# Substitutions at the interface of an antibody Fv with an archaeal MoaD/ThiS family protein

The target was a MoaD/ThiS family protein from a Candidatus Bathyarchaeota archaeon: MVTVYVEFRGEAKRRLGIDKLTVELPENASFIELLEELERKFGWSFKDEFVDESTGSLNSKVVVLVNKTPLRRDFRLLKLKNGDTVVLFPHTVCGG

The starting binder was an antibody Fv: VH: QVQLVQSGAELKKPGSSVKVSCKASGYTSTDLSMNWVKQAPGQGLEWIGRILPAVSLPHYNQDFKDKATLTVDKSTNTAYMELSSLRSEDTAVYYCARERHNALGDWGQGTLVTVSS VL: DIQMTQSPSTLSASVGDRVTITCKASENVAYYLSWYQQKPGKAPKLLIYGTSSLDTGVPSRFSGSGSGTDFTLTISSLQPDDFATYYCGQYRSTTSTFGQGTKVEVK

A model of the two together, with the target as the first chain:
């Protein structure tokens, strides 16, 4: 098991009512597996929000940082490690 | 290390309700769900549901959706399960169990609920 | 819901025996498979999580294996303290389920 620290920013923070969550994942878990674990915990479609289903790429309107480095379009190759910090910034538009 | 202490045994009449508490002490985290499990006399374990304390978000076994209501008081680190419209088949030991390692890692001592006329 | 089926329902064994209990899931549960031990009048106790990882304080004679839908709990040399009922459980979906249990009793 690896421990990952998730930070929710912008609309995700407002929607969920929290800014941080500690998540346990299997060894060598992918970003997709992180999103699936968040869906299991919250019942919200994080995968639909962050992954563009038509292209299989990261949604162009979101920001994801892994250890302060922006996640790239080839995110499917990423393996999360123990202690990684993942910042989820869904839609960047400010609004009520 | 988490210790879960449940409220005491209950003797109830059919048609009434009961609220079982589960207080967590020691290191606690609102990021780990509290689960509830039923064990009728001589029977196996049956998962009732879980609640994520950070946002008070429950998920239920379909068989218990109209029977159980899960809540949490984050200020006291106490989870609650209310059982409504009690019937004799609701007689069981009810456990709370805290998530750890994507499993039910820490268990309360159990609360016997007996429903009889 | 993911159905969990254990075999056997009851197992008679002697101290020193190798004991094997199987658990079959209706869907892939992968590392979300756990094993629990319960003695009469006591709460269940987590033995194994993530298919094969021993919980703290669990003796090394316990081991878990398997993948996908087929999982095994093994006790390499049964001790007197191991006569109990064992359950598998899954935590993969928003709902959790247990196997029906396997009672290990003295022969």
């Amino acid at each position: 098991m690896v421990t990952v620290y998730v930070e929710f920013r912008g609309e995700a923070k407002r929607r969920l009512g929290i800014d941080k969550l500690t998540v346990e994942l299997p060894e060598n878990a992918s970003f997709i597996e992180l999103l699936e674990e968040l869906e299991r915990k919250f019942g919200w479609s994080f995968k639909d929000e962050f992954v563009d289903e038509s292209t299989g790429s990261l949604n162009s309107k979101v920001v994801v940082l892994v250890n302060k480095t922006p996640l790239r379009r080839d995110f499917r190759l990423l393996k999360l490690k123990n202690g990684d910090t993942v910042v989820l910034f869904p839609h960047t538009v400010c609004g009520g | 290390q988490v210790q879960l202490v449940q409220s005491g045994a209950e003797l109830k009449k059919p048609g009434s309700s009961v609220k079982v508490s589960c207080k967590a002490s020691g290191y606690t985290s609102t990021d780990l769900s509290m689960n509830w499990v039923k064990q009728a006399p001589g029977q196996g374990l049956e998962w009732i549901g879980r609640i994520l304390p950070a946002v008070s978000l429950p998920h239920y076994n379909q068989d218990f959706k109209d029977k159980a209501t899960l809540t949490v008081d984050k200020s006291t680190n106490t989870a609650y399960m209310e059982l409504s419209s009690l019937r004799s088949e609701d007689t069981a030991v009810y456990y709370c169990a805290r998530e750890r390692h994507n499993a039910l890692g820490d268990w309360g001592q159990g609360t016997l609920v007996t429903v009889s006329s | 819901d993911i159905q969990m089926t254990q075999s056997p329902s009851t197992l008679s064994a002697s101290v020193g025996d190798r004991v094997t209990i199987t658990c079959k899931a209706s869907e892939n549960v992968a590392y979300y498979l756990s094993w629990y031990q319960q003695k009469p009048g006591k709460a269940p106790k987590l033995l194994i999580y993530g298919t094969s990882s021993l919980d703290t304080g669990v003796p090394s004679r316990f081991s878990g294996s398997g993948s996908g839908t087929d999982f095994t709990l093994t006790i390499s040399s049964l001790q007197p303290d191991d006569f109990a009922t064992y359950y598998c459980g899954q935590y993969r979906s928003t709902t959790s389920t247990f196997g029906q249990g396997t009672k290990v009793e003295v022969k």

The site included a helical face of the target from E33 to F42, a neighboring stretch from L16 to P26, and the N-terminal M1. Numbering is sequential along each chain, and binder residues are marked heavy or light. All structures and outcomes described here were computed rather than measured.

## The heavy-chain loops

In the first trial, heavy L57W produced a large predicted loss of binding. The CDR-H2 leucine had packed against target F42, and with tryptophan the complex could not be modelled reliably. The indole may have been too bulky for this spot.

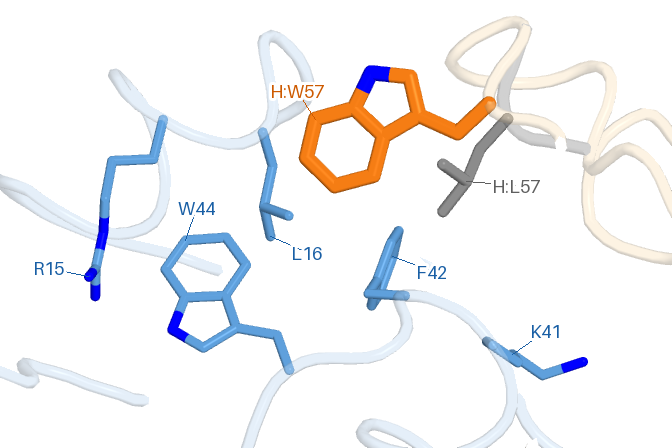
Heavy L57W, with the old side chain in gray, the new one in orange, and target R15, L16, K41, F42 and W44 in blue. These views use one predicted model apiece and draw its polar contacts as dashes; the text goes by what most predictions agree on, which may be fewer bonds.

Predicted binding was much weaker with heavy R100W in CDR-H3. Arginine and tryptophan each only grazed target E24, while elsewhere light Y91 lost its packing against target R40. The local contacts did not explain so large an effect.

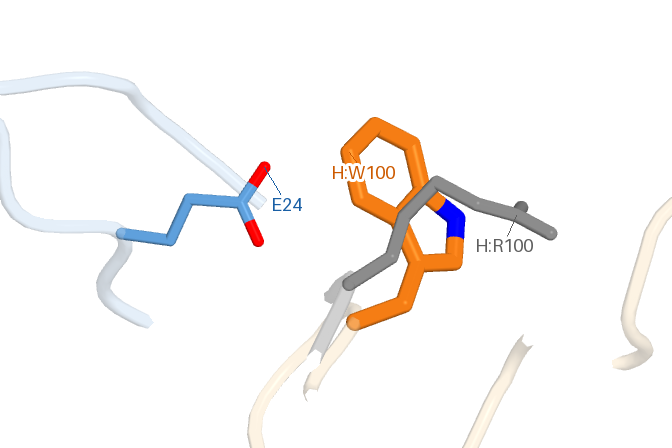
Heavy R100W beside target E24.

Heavy D31N was predicted to destabilize the complex greatly. Both side chains rested on target L21, but asparagine lacked the aspartate's hydrogen bond to the backbone of target T22, and light Y91 again left target R40. A carboxylate accepts hydrogen bonds more strongly than an amide, which may have helped hold CDR-H1 against this strand.

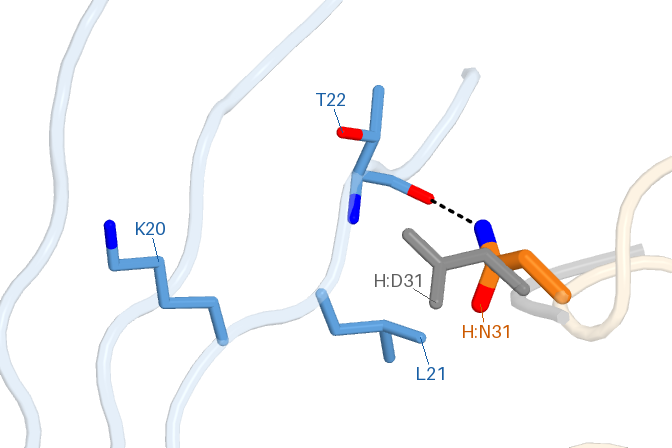
Heavy D31N with target K20, L21 and T22.

The substitution heavy H101R gave a large predicted loss. Histidine had hydrogen-bonded to target E24 through both backbone and side chain, whereas the arginine variant had no dependable placement. A positive charge near the glutamate was apparently no replacement for the fit of the compact ring.

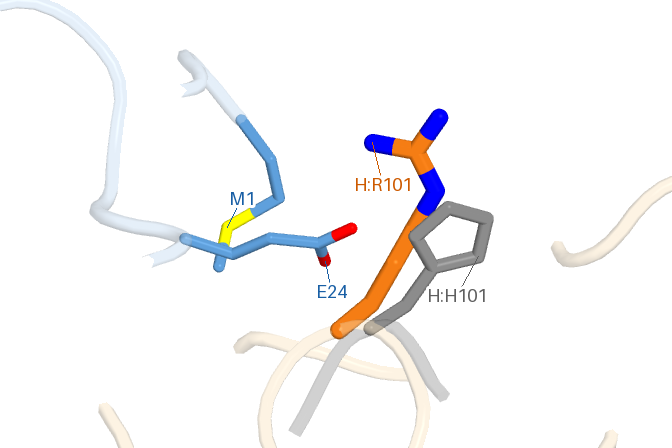
Heavy H101R with target M1 and E24.

With heavy H59E, predicted binding was far weaker. The histidine had formed a hydrogen bond to the backbone of target K41, and the variant's binding mode was uncertain. Glutamate normally cannot donate a hydrogen bond, so it plausibly suited the exposed carbonyls at this helix end poorly.

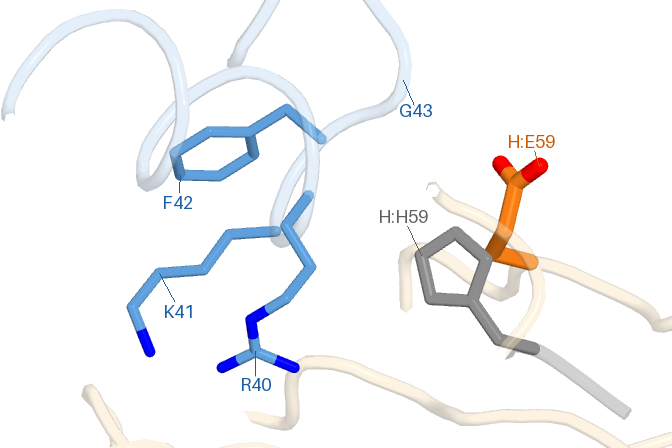
Heavy H59E with target R40, K41, F42 and G43.

Heavy L57E brought a large predicted loss. It placed a charge where leucine had covered target F42, and no trustworthy arrangement of the complex emerged. Together with the tryptophan result, this suggested a need for a nonpolar side chain of moderate size. The starting Fv remained the best design so far.

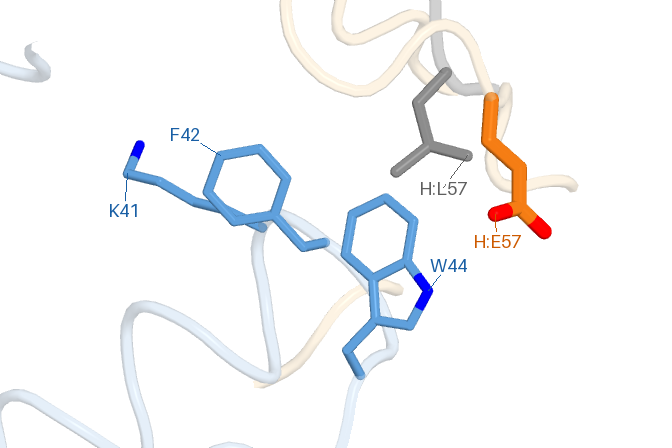
Heavy L57E, superimposed on the earlier design's pose, with target K41, F42 and W44.

## CDR-H3 and the target's N-terminus

Heavy N102L was predicted to stabilize the complex. The asparagine's hydrogen bond to target R40 gave way to leucine packing against target M1 and P26. Covering these nonpolar side chains probably returned more than a polar contact that had to compete with water. The substitution was carried forward.

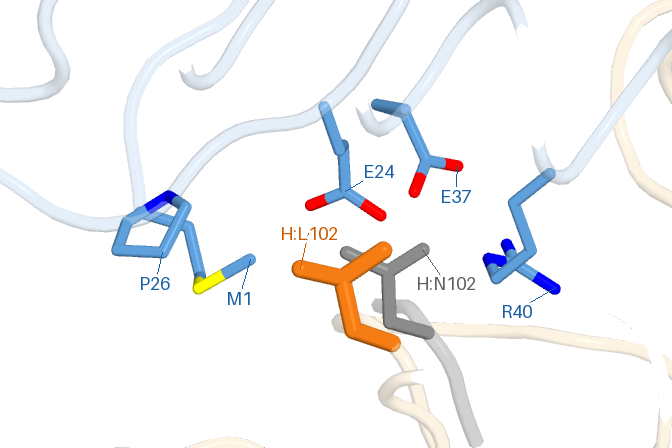
Heavy N102L with target M1, E24, P26, E37 and R40.

On that background, heavy L102F weakened predicted binding. Phenylalanine kept the contacts with target M1 and P26 and also reached E24, L25 and E37. New hydrogen bonds ran from the backbones of heavy D31 and light Y91 to target K41 and R40, respectively. These additions did not account for the loss, although a large ring beside glutamates might have hindered their hydration. Leucine was retained.

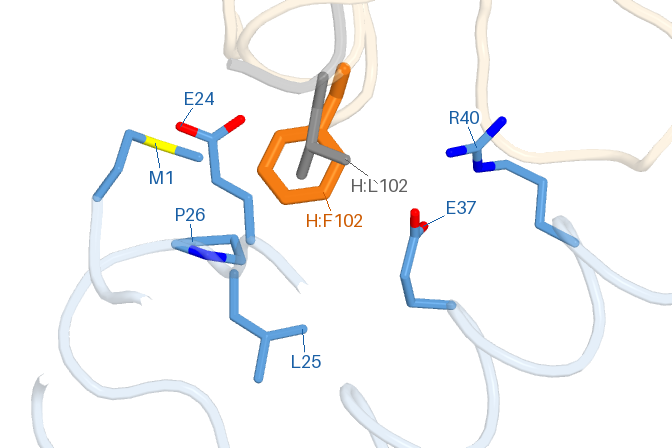
Heavy L102F with target M1, E24, L25, P26, E37 and R40.

## Around the charged helix

The paired substitutions heavy S33D/light A30K yielded a predicted gain. Neither original residue had touched the target consistently. Now heavy D33 formed a salt bridge with target K41, and light K30 formed one with target E36. Hydrogen bonds also appeared from the heavy D31 backbone to target K41 and from heavy R50 to the backbone of target R40, while target F42 gained contact with heavy H59 and lost it with heavy V55.

Matching the basic and acidic parts of the helix with opposite charges was the likely benefit, but neither substitution was tested alone. Both entered the best design so far.

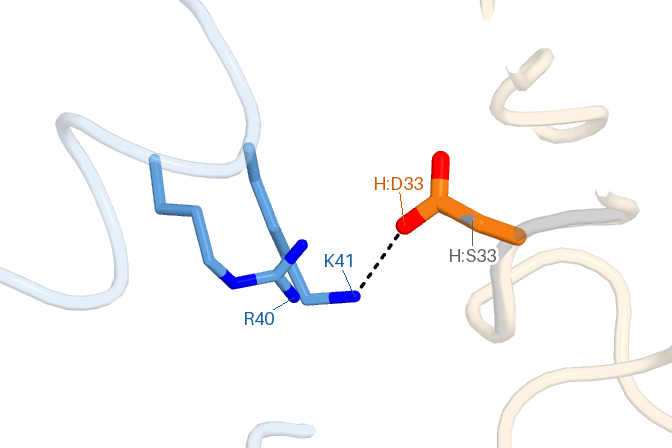
Heavy S33D with target R40 and K41.

Heavy R50T was predicted to destabilize the complex severely. Arginine had sat close to the like charge of target R40 but had also hydrogen-bonded to its backbone. With threonine, the Fv could not be placed with confidence, suggesting that the long side chain contributed more than the repulsion cost.

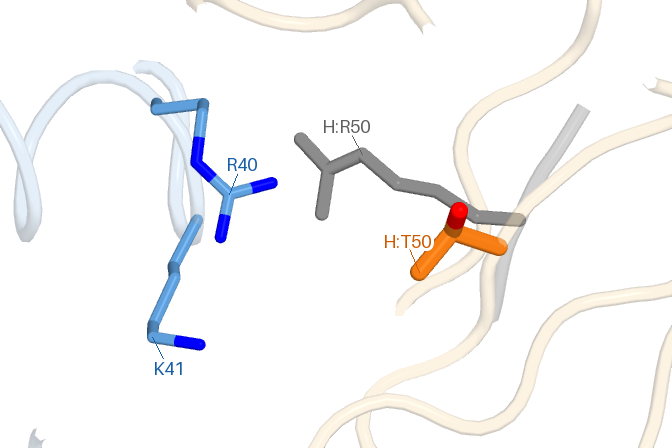
Heavy R50T with target R40 and K41.

Predicted binding became stronger with light Y91T. The CDR-L3 tyrosine had packed against target R40, which threonine only brushed. Light Y32 took up packing on that arginine and gained a hydrogen bond to target E37, so the smaller residue may have let CDR-L1 settle against the helix. In exchange, heavy H59 lost contact with target F42, heavy L102 left target P26, and light Y31 lost a hydrogen bond to target E33. The threonine was carried forward.

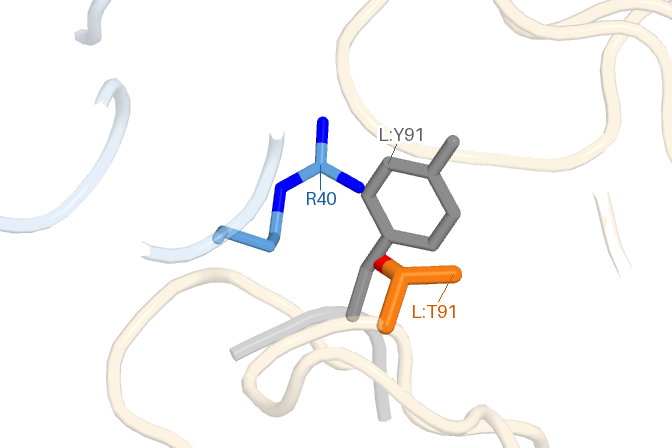
Light Y91T beside target R40.

## CDR-H3 at the target strand

Heavy H101L led to a predicted loss against the best design so far. Leucine preserved the packing on target M1 and the main-chain hydrogen bond to target E24, but could not reproduce histidine's side-chain bond to that glutamate. Light Y32 also lost its packing on target R40. Read alongside the arginine variant, this implied that both the shape and the polarity of the imidazole mattered.

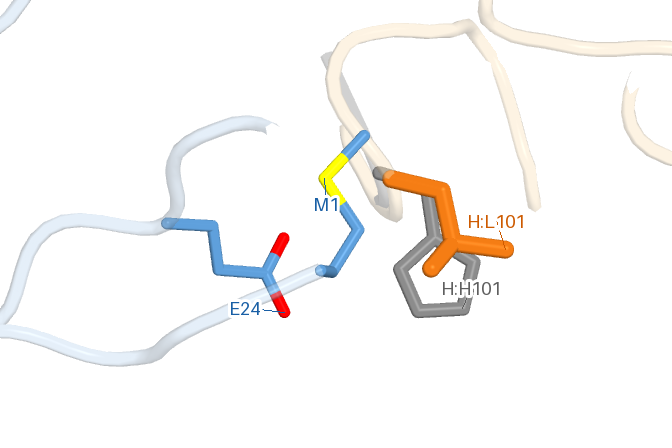
Heavy H101L with target M1 and E24.

## CDR-H2 and the helix ends

Predicted binding was much weaker for heavy V55K/L57I. Valine had packed on target I18, whereas lysine lay against target L16 and hydrogen-bonded to the backbone of target R15. Isoleucine did not maintain leucine's contact with target F42. In CDR-H1, heavy D31 lost hydrogen bonds to target T22 and K41, and heavy D33 lost its salt bridge. The heavy chain may have shifted on the site, though the effect could not be assigned to either substitution.

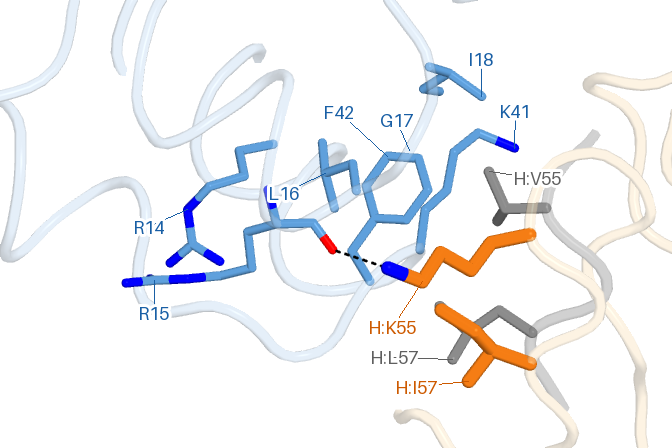
Heavy V55K/L57I with target R14 through I18, K41 and F42.

A predicted loss followed heavy R50Q. Glutamine removed the like charge near target R40, but gave up the bond to its backbone and found no lasting contact of its own. Heavy D31 also lost its hydrogen bonds to target T22 and K41, suggesting that the arginine helped keep the neighboring loop in position.

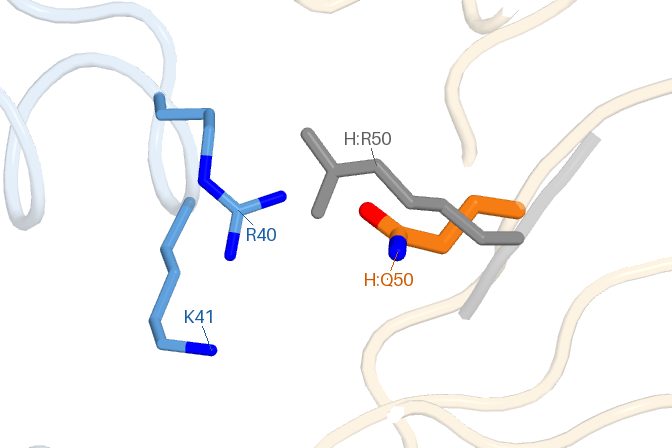
Heavy R50Q with target R40 and K41.

Heavy R50F made predicted binding far weaker. A phenyl ring cannot supply arginine's hydrogen bond to the target R40 backbone, and the modelled placement was unreliable. With small, polar and aromatic replacements all disfavored, the position seemed to need arginine's combination of reach and hydrogen-bond donation.

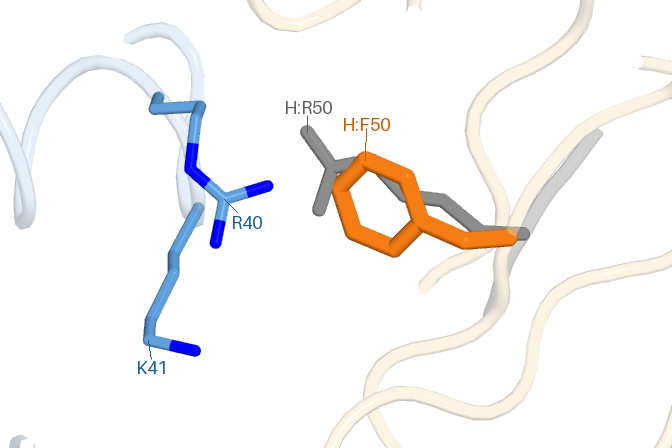
Heavy R50F with target R40 and K41.

Heavy V55F was predicted to destabilize the complex. Where valine had rested on target I18, phenylalanine spread across target L16, I18 and F42, and heavy L52 gained contact with target K41. The contacts offered no clear cause. As at heavy position 102, a broader aromatic footprint did not improve on a smaller aliphatic residue, and valine was kept.

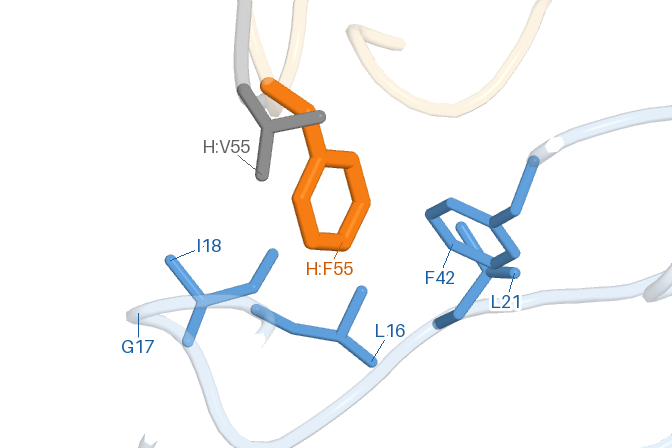
Heavy V55F with target L16, G17, I18, L21 and F42.

## The interface as a whole

The best design overall combined heavy S33D/N102L with light A30K/Y91T. Its interface was modelled with confidence, and its predicted binding was much stronger than that of the starting Fv.

Its sequence was: VH: QVQLVQSGAELKKPGSSVKVSCKASGYTSTDLDMNWVKQAPGQGLEWIGRILPAVSLPHYNQDFKDKATLTVDKSTNTAYMELSSLRSEDTAVYYCARERHLALGDWGQGTLVTVSS VL: DIQMTQSPSTLSASVGDRVTITCKASENVKYYLSWYQQKPGKAPKLLIYGTSSLDTGVPSRFSGSGSGTDFTLTISSLQPDDFATYYCGQTRSTTSTFGQGTKVEVK

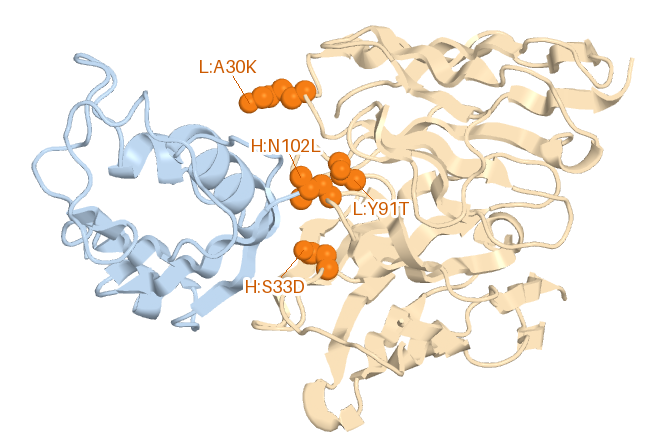
The whole final complex, with the target in pale blue, the binder in pale orange, and side chains that differ from the start as orange spheres.

Along the target helix, the predictions favored complementary charges: heavy E99 against target R40 and K41, heavy D33 against target K41, and light K30 against target E33 and E36, the latter two binder residues having been tested only together. A small residue at light 91 was preferred, with light Y32 covering target R40. The favored hydrogen-bonding residues were aspartate at heavy 31 for target T22, histidine at heavy 101 for target E24, and arginine at heavy 50 and histidine at heavy 59 for the backbone of target R40 and K41. The nonpolar patches were best met by modest aliphatic side chains, namely heavy L102 on target M1, heavy V55 on target I18, and heavy L57, alongside the unvaried heavy L52, on target F42.

The predictions disfavored large aromatics at heavy 50, 55, 57, 100 and 102, and glutamate at heavy 57 or 59. They also argued against replacing side chains that hydrogen-bonded to the target's backbone, even where doing so relieved an apparent charge conflict.